Side chains at the interface of a minibinder and a ribonuclease P protein

The target was the ribonuclease P protein component of Vagococcus lutrae: MKKKFRIKQEKEFREIMQLKNSFANRHLIIYIRHHNQYHHPRVGLSVGKKLGNAVKRNQVKRYLRQAMQGVFAELPPDIDIILIARPQAANLSYYEMEKNLHHVLRLADIWKDKQ

The starting design was a minibinder of 63 residues: MSDELVESMYNEVKHLLSDELIALIKKRKKEGKSPEVFREAFFLAISGADDAEDRAIEVLKKA

Structure prediction before any mutation:
């Protein structure tokens, strides 16, 4: 994922999350800000220490980046998303992670399954 | 941002944080430390950096 599409600064996590526009399932939480000034989607990731060691956390980040890249073109063009993995996501396969991402994005009404 | 909003956010996501960080947050609150220190540490901890909780712990230790 290109650097311009990534949210990395703590200040931006704060600004987006304080809006409290959040959706969750058992494994993932997302916080959403609409109408960003960048006119393309942006994604920030957070995987906390409670999920696992550094190797496990990096694996989960890798899975989520890959799954998010797969839906990126189908997202609203000016949305910011903070995507957080809950500890229960530690042992999901890539396929399970992708399905959970799709599910939480549908809960937020920002992505639809293809028929 | 109000202290009530930050506390609400903390309660929503504190299950993501290590026991060490939670214990230190509780300790600093009992000691009457500034809400600004809590807010700084909390938002550091939930950021995407690999050392996010370590930095949050250092902020709380310096307070």

The site on the target was rich in basic residues, including Arg14, Lys20, Lys49, Lys50, Lys61 and Arg86. It also offered the acidic Glu10 and nonpolar surface from Phe13 and Met17 on a helix and Ile29, Tyr31 and Ile84 on strands. No binder here was made or assayed, so all structures and binding effects are predictions.

Each mutant was built on the best design so far, called the baseline, and compared with it. The first baseline was the starting design, which could not be placed on the target with confidence.

The first mutant, Leu5 to Glu and Glu12 to Tyr, was predicted to bind more loosely than the baseline. Both replacements lay in the binder's first helix. Neither design had a reliable position on the target, so contacts could not explain the difference.

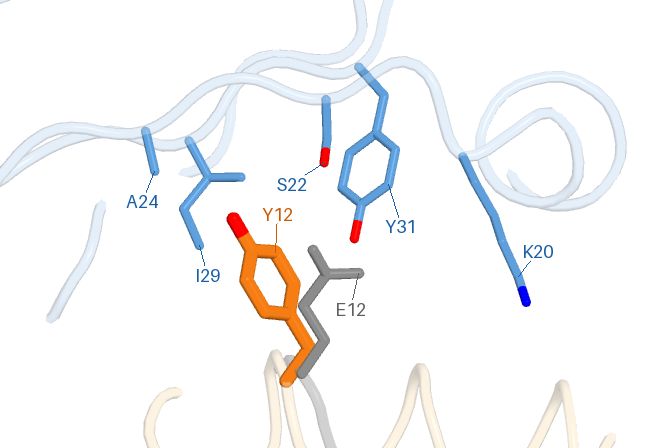
Glu12 to Tyr, with the old side chain in gray, the new one in orange and target residues, including Lys20, Ser22 and Tyr31, in blue. In every panel, a dashed line is a polar contact in that particular model; only those that persist from model to model count as bonds in the text.

Glu12 to Trp, Ile22 to Val and Phe43 to Lys, set against the baseline, gave weaker predicted binding. These replacements spanned the first three helices and again left the binding mode uncertain. The starting design stayed in place.

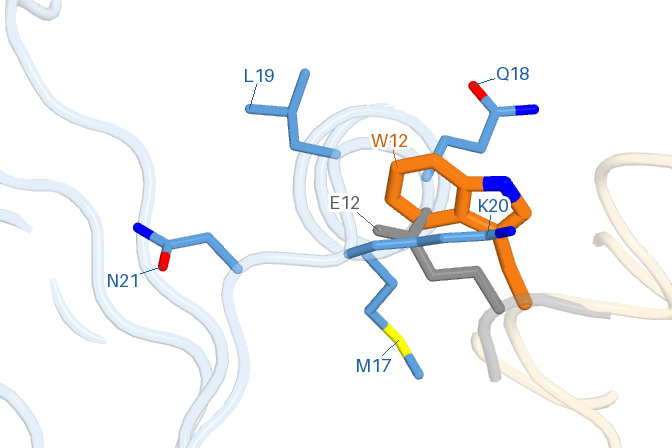
Glu12 to Trp near target Met17, Gln18 and Lys20, with the old binder laid onto the new pose.

Next to the baseline, the mutant with Leu16 to Val, Arg39 to Glu and Leu44 to Ile was predicted to bind far better. A well-defined complex appeared. Val16, in the first helix, rested against target Ile84. In the third helix, Ile44 lay against target Glu10 and Glu39 formed a salt bridge with target Arg14. Reversing the charge at position 39 plausibly turned repulsion into attraction, although no replacement was tried alone. All three were carried forward.

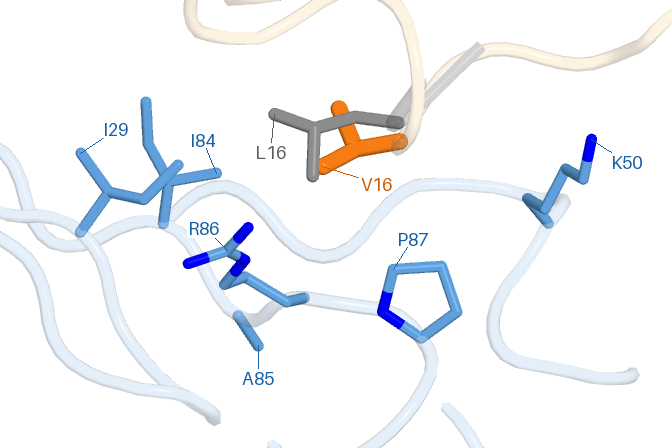
Leu16 to Val, with target Ile29, Lys50, Ile84 and Arg86.

Glu12 to Asp with Ser47 to Glu sharply lowered predicted affinity, and the complex became uncertain again. Glu12 had formed a salt bridge with target Lys20 and hydrogen bonds to target Ser22 and Tyr31, which the shorter aspartate may have struggled to reach. Ser47, in the third helix, had touched target Glu10, so a glutamate there could have brought like charges together. Either might account for the loss.

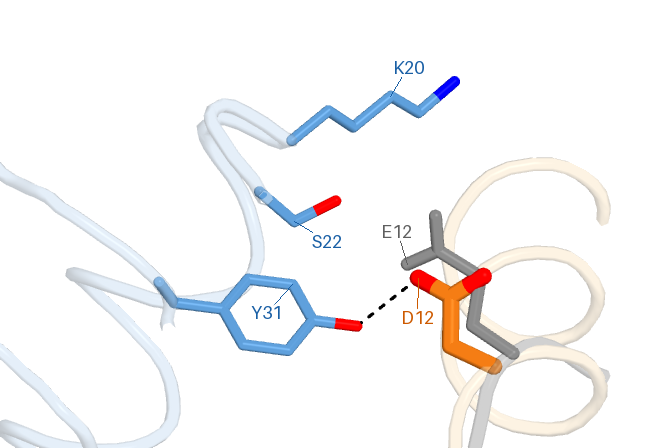
Glu12 to Asp, with target Lys20, Ser22 and Tyr31.

For Met9 to Leu, predicted binding improved. In the first helix, methionine had contacted target Met17 and Gln18. Leucine kept Met17 and exchanged Gln18 for Lys20 and Tyr31, while binder Phe43 gained contact with target Phe13. The branched side chain probably fitted this largely nonpolar patch more snugly. The gain belonged to this lone replacement, and the mutant became the baseline.

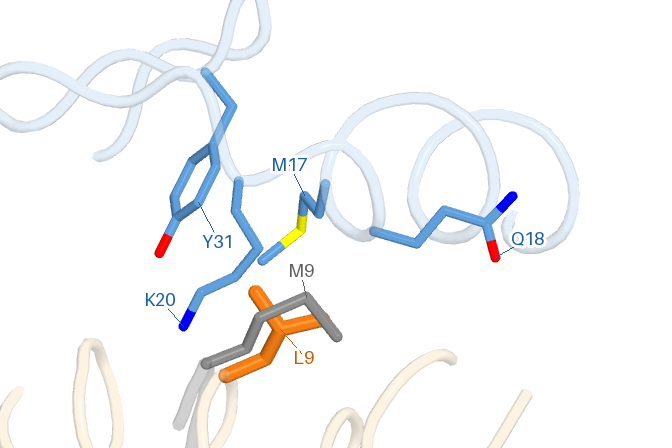
Met9 to Leu, with target Met17, Gln18, Lys20 and Tyr31.

Leu17 to Met with Asp54 to Glu was probably indistinguishable from the baseline in computed binding. Loop residue 17 only grazed target Lys50 in either form, and both acids at position 54, in the fourth helix, paired with target Lys49. Binder Val16 traded its contact with target Ile84 for a backbone hydrogen bond to Lys49. The side-chain chemistry had changed little, and the baseline was retained.

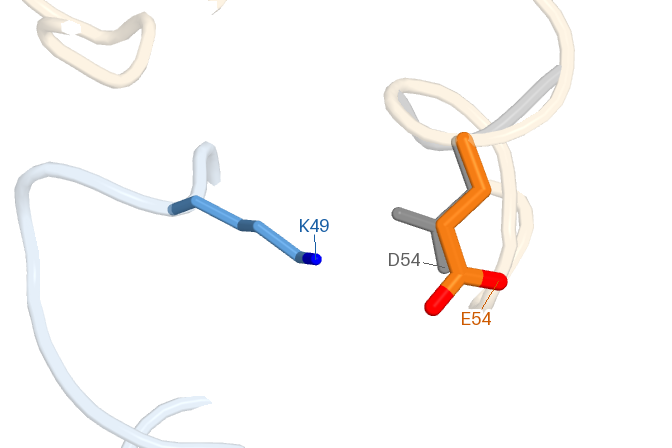
Asp54 to Glu, with target Lys49.

Val13 to Phe came out far weaker than the baseline in the prediction. Valine, in the first helix, had sat against target Tyr31, and phenylalanine reached Met17 and Ile84 as well. However, binder Met1 lost target Arg14 and Gln18, and binder Leu5 also lost Gln18. The large ring may have levered the start of the helix away, showing how a residue can gain contacts at its neighbors' expense.

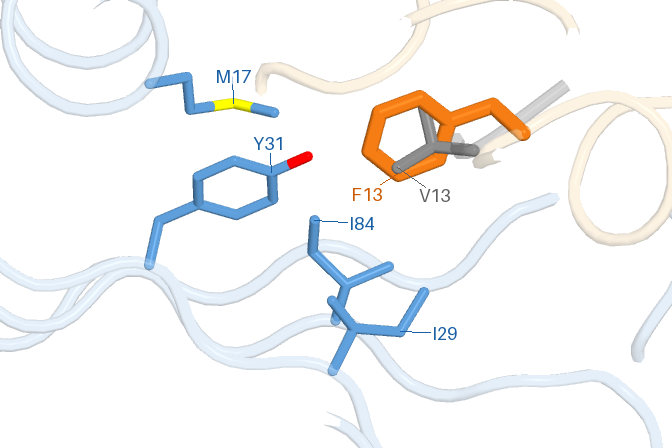
Val13 to Phe, with target Met17, Ile29, Tyr31 and Ile84.

Next to the baseline, the mutant with Glu12 to Thr and Ser18 to Leu was expected to bind far worse. Threonine touched target Tyr31 but lacked the glutamate's hydrogen bond to it and its salt bridge with Lys20. Binder Ser8 and Leu9 lost target Lys20 too. In the loop, Leu18 leaned on target Lys49, which serine had only brushed, but this apparently did not compensate.

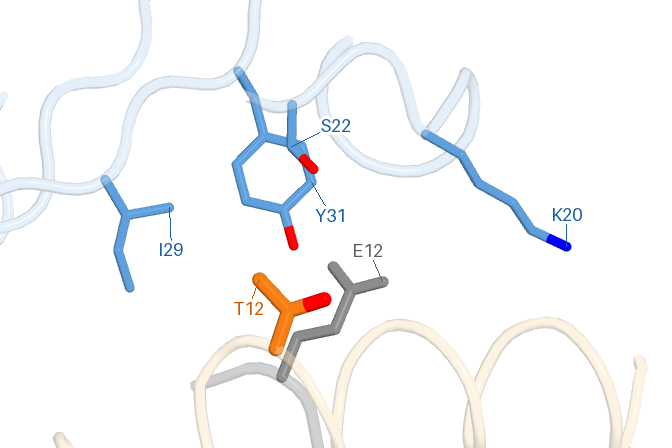
Glu12 to Thr, with target Lys20, Ser22, Ile29 and Tyr31.

Leu17 to Glu with Ser18 to Glu greatly reduced predicted affinity and left no dependable binding mode. Both loop residues had been just within reach of target Lys50, and Ser18 of Lys49 too, so acids might have seemed suitable. The contacts did not explain the result, and nearby opposite charge was evidently no guarantee of a gain.

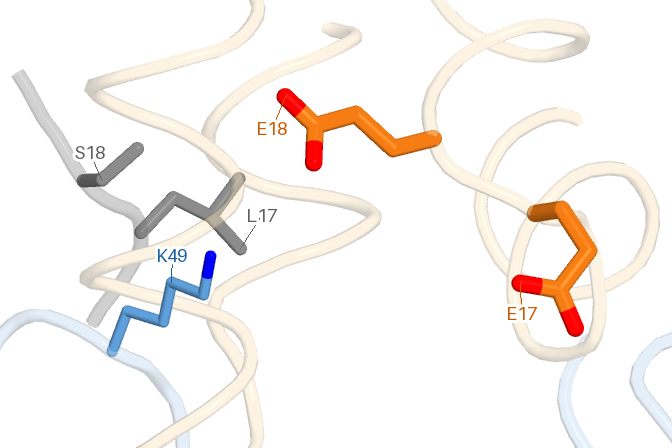
Leu17 to Glu and Ser18 to Glu near target Lys49, with the mutant laid onto the earlier design's pose.

For Leu17 to Tyr with Glu53 to Ile, computed binding deteriorated severely. This complex was also unresolved. Glu53, in the fourth helix, had lain against target Lys49, and isoleucine removed a negative charge beside that lysine. The tyrosine's share of the effect could not be separated.

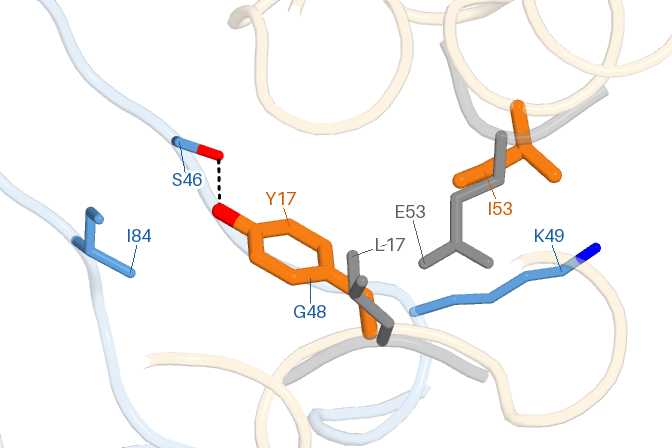
Leu17 to Tyr and Glu53 to Ile, with target Ser46, Gly48, Lys49 and Ile84.

The mutant with Glu39 to Tyr, Ser47 to Val and Glu53 to Leu was predicted to be far looser than the baseline. It had no trustworthy placement. It gave up the salt bridge to target Arg14, the acid beside target Lys49 and a hydroxyl near target Glu10. Losing so much polar character against a charged surface was a likely cause.

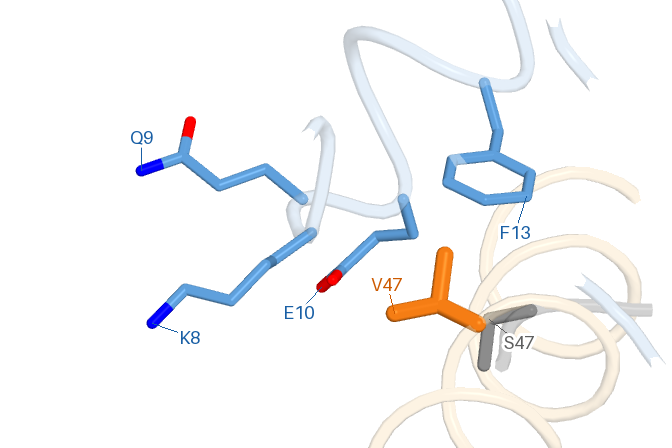
Ser47 to Val, with target Lys8, Gln9, Glu10 and Phe13.

Leu9 to Tyr, His15 to Asn and Ser18 to His, against the baseline, gave much weaker modelled binding. Tyr9 kept target Met17 and hydrogen bonded to the backbone of Gln18, but left Lys20 and Tyr31. Asn15 lost the histidine's hydrogen bond and packing with target Arg86, while His18 settled against target Lys49. Binder Glu12 lost its salt bridge and Val13 its contact with target Tyr31, suggesting that the first helix had shifted.

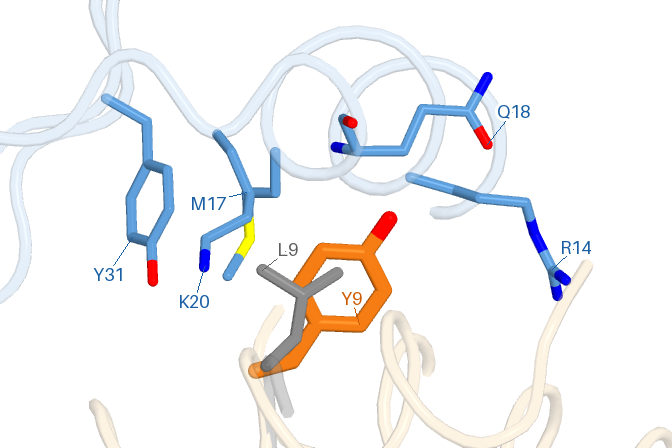
Leu9 to Tyr, with target Met17, Gln18, Lys20 and Tyr31.

Next to the baseline, the mutant with Glu12 to Met and Ile44 to Leu was predicted to bind much worse. Leu44 still touched target Glu10. Met12 lay on target Tyr31 but could make neither of the glutamate's polar bonds, and binder Leu9, Val13 and Phe43 each lost packing. As with threonine at position 12, nonpolar contact seemed a poor substitute for the salt bridge to target Lys20.

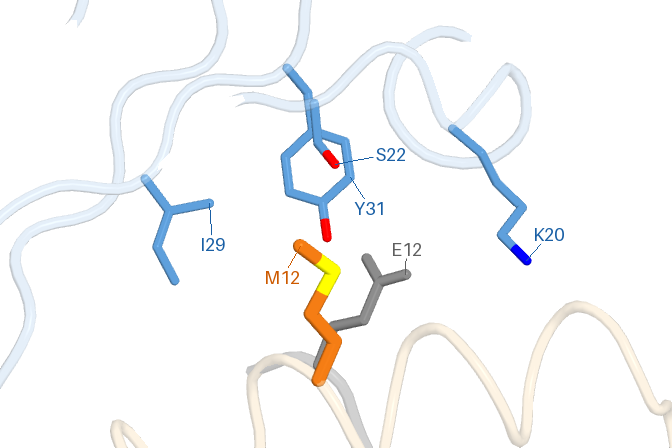
Glu12 to Met, with target Lys20, Ser22, Ile29 and Tyr31.

Leu17 to Tyr, Asp19 to Gln and Gly48 to Tyr together lowered predicted affinity by a wide margin. Tyr17 hydrogen bonded to target Ser46, and Tyr48 reached target Lys8, Leu45 and Arg65. Against that, Gln19 in the second helix lost the aspartate's salt bridge with target Lys50, loop position 48 lost its backbone hydrogen bond to target Lys61, and binder Ile46 left target Ile84. The old interactions were apparently worth more than the new.

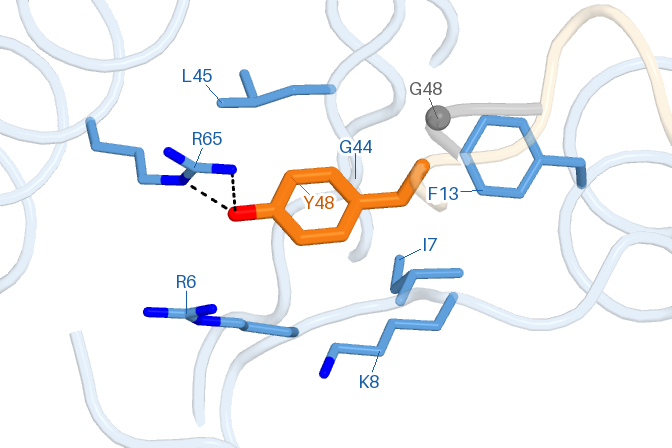
Gly48 to Tyr, with target Lys8, Phe13, Leu45 and Arg65.

For Gly48 to His, predicted binding declined. Histidine contacted target Lys8 and Phe13, but the backbone bond to Lys61 disappeared and binder Phe43 lost target Phe13. With tyrosine also losing that bond, the loop probably needed the small size or backbone freedom of glycine.

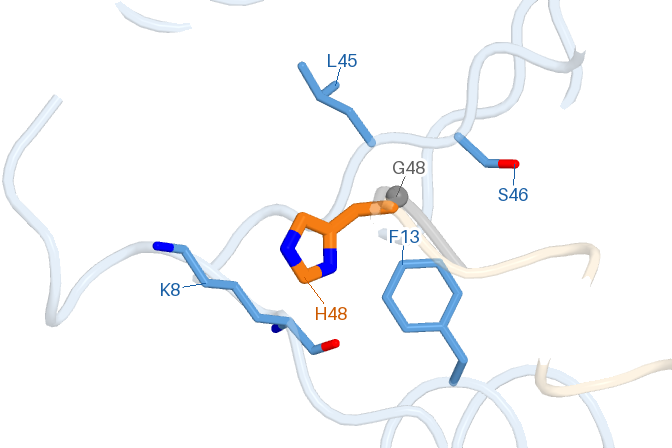
Gly48 to His, with target Lys8, Phe13, Leu45 and Ser46.

Leu17 to Phe with Ser47 to Thr was predicted to be tighter than the baseline. Threonine retained a hydroxyl and the contact with target Glu10, and its extra methyl group plausibly supplied the new contact with Phe13. Phe17, like leucine, only skimmed target Lys50. Binder His15 gained target Pro87, and binder Val16 left target Ile84 for Gly48 and a backbone bond with Lys49. Both replacements were kept, and neither could be credited alone.

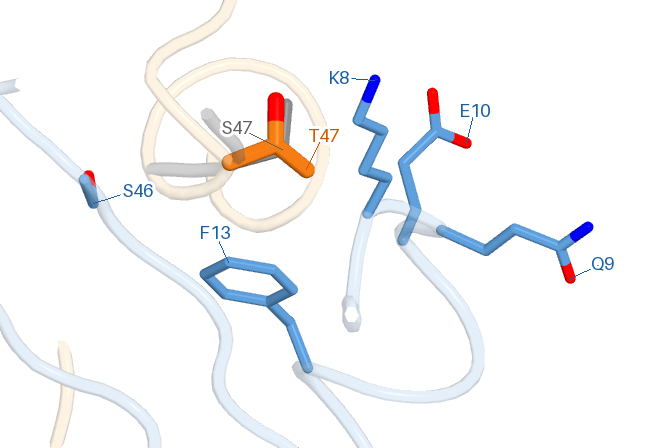
Ser47 to Thr, with target Lys8, Glu10, Phe13 and Ser46.

That mutant was the best design overall, predicted to bind far better than the start and with a confident interface. It carried Leu9, Val16, Phe17, Glu39, Ile44 and Thr47.

Its sequence was: MSDELVESLYNEVKHVFSDELIALIKKRKKEGKSPEVFEEAFFIAITGADDAEDRAIEVLKKA

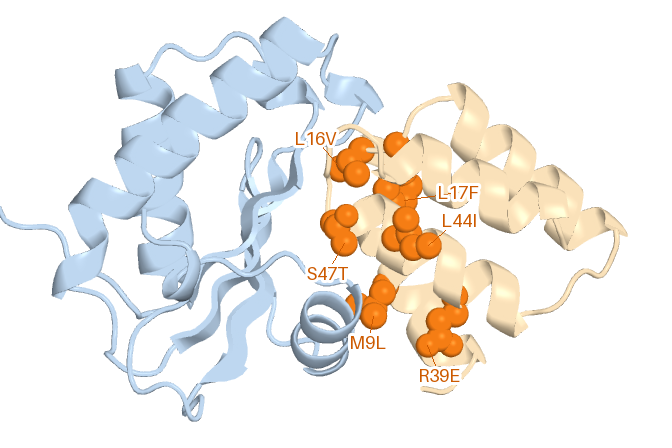
The final complex, with the target in pale blue, the binder in pale orange and side chains that differ from the start as orange spheres.

The predictions favored a nonpolar center bordered by well-placed charges. Binder Leu9 and Val13 suited the surface around target Met17 and Tyr31, while Phe43, Ile46 and the small, polar Thr47 covered target Phe13. Binder Glu12, Asp19 and Glu39 met target Lys20, Lys50 and Arg14 respectively, Glu53 and an acid at 54 flanked target Lys49, and binder Arg55 paired with target Glu10. Binder His15 held target Arg86, and Val16 and Gly48 supplied backbone hydrogen bonds.

The clearest things to avoid, each shown by a lone replacement, were a large ring at binder position 13 and the loss of glycine at 48. The predictions also disfavored mutants that replaced Glu12, Asp19, Glu39 or Glu53, put tyrosine at 9 or 17, or added acids at 17, 18 or 47, although these always came with other changes.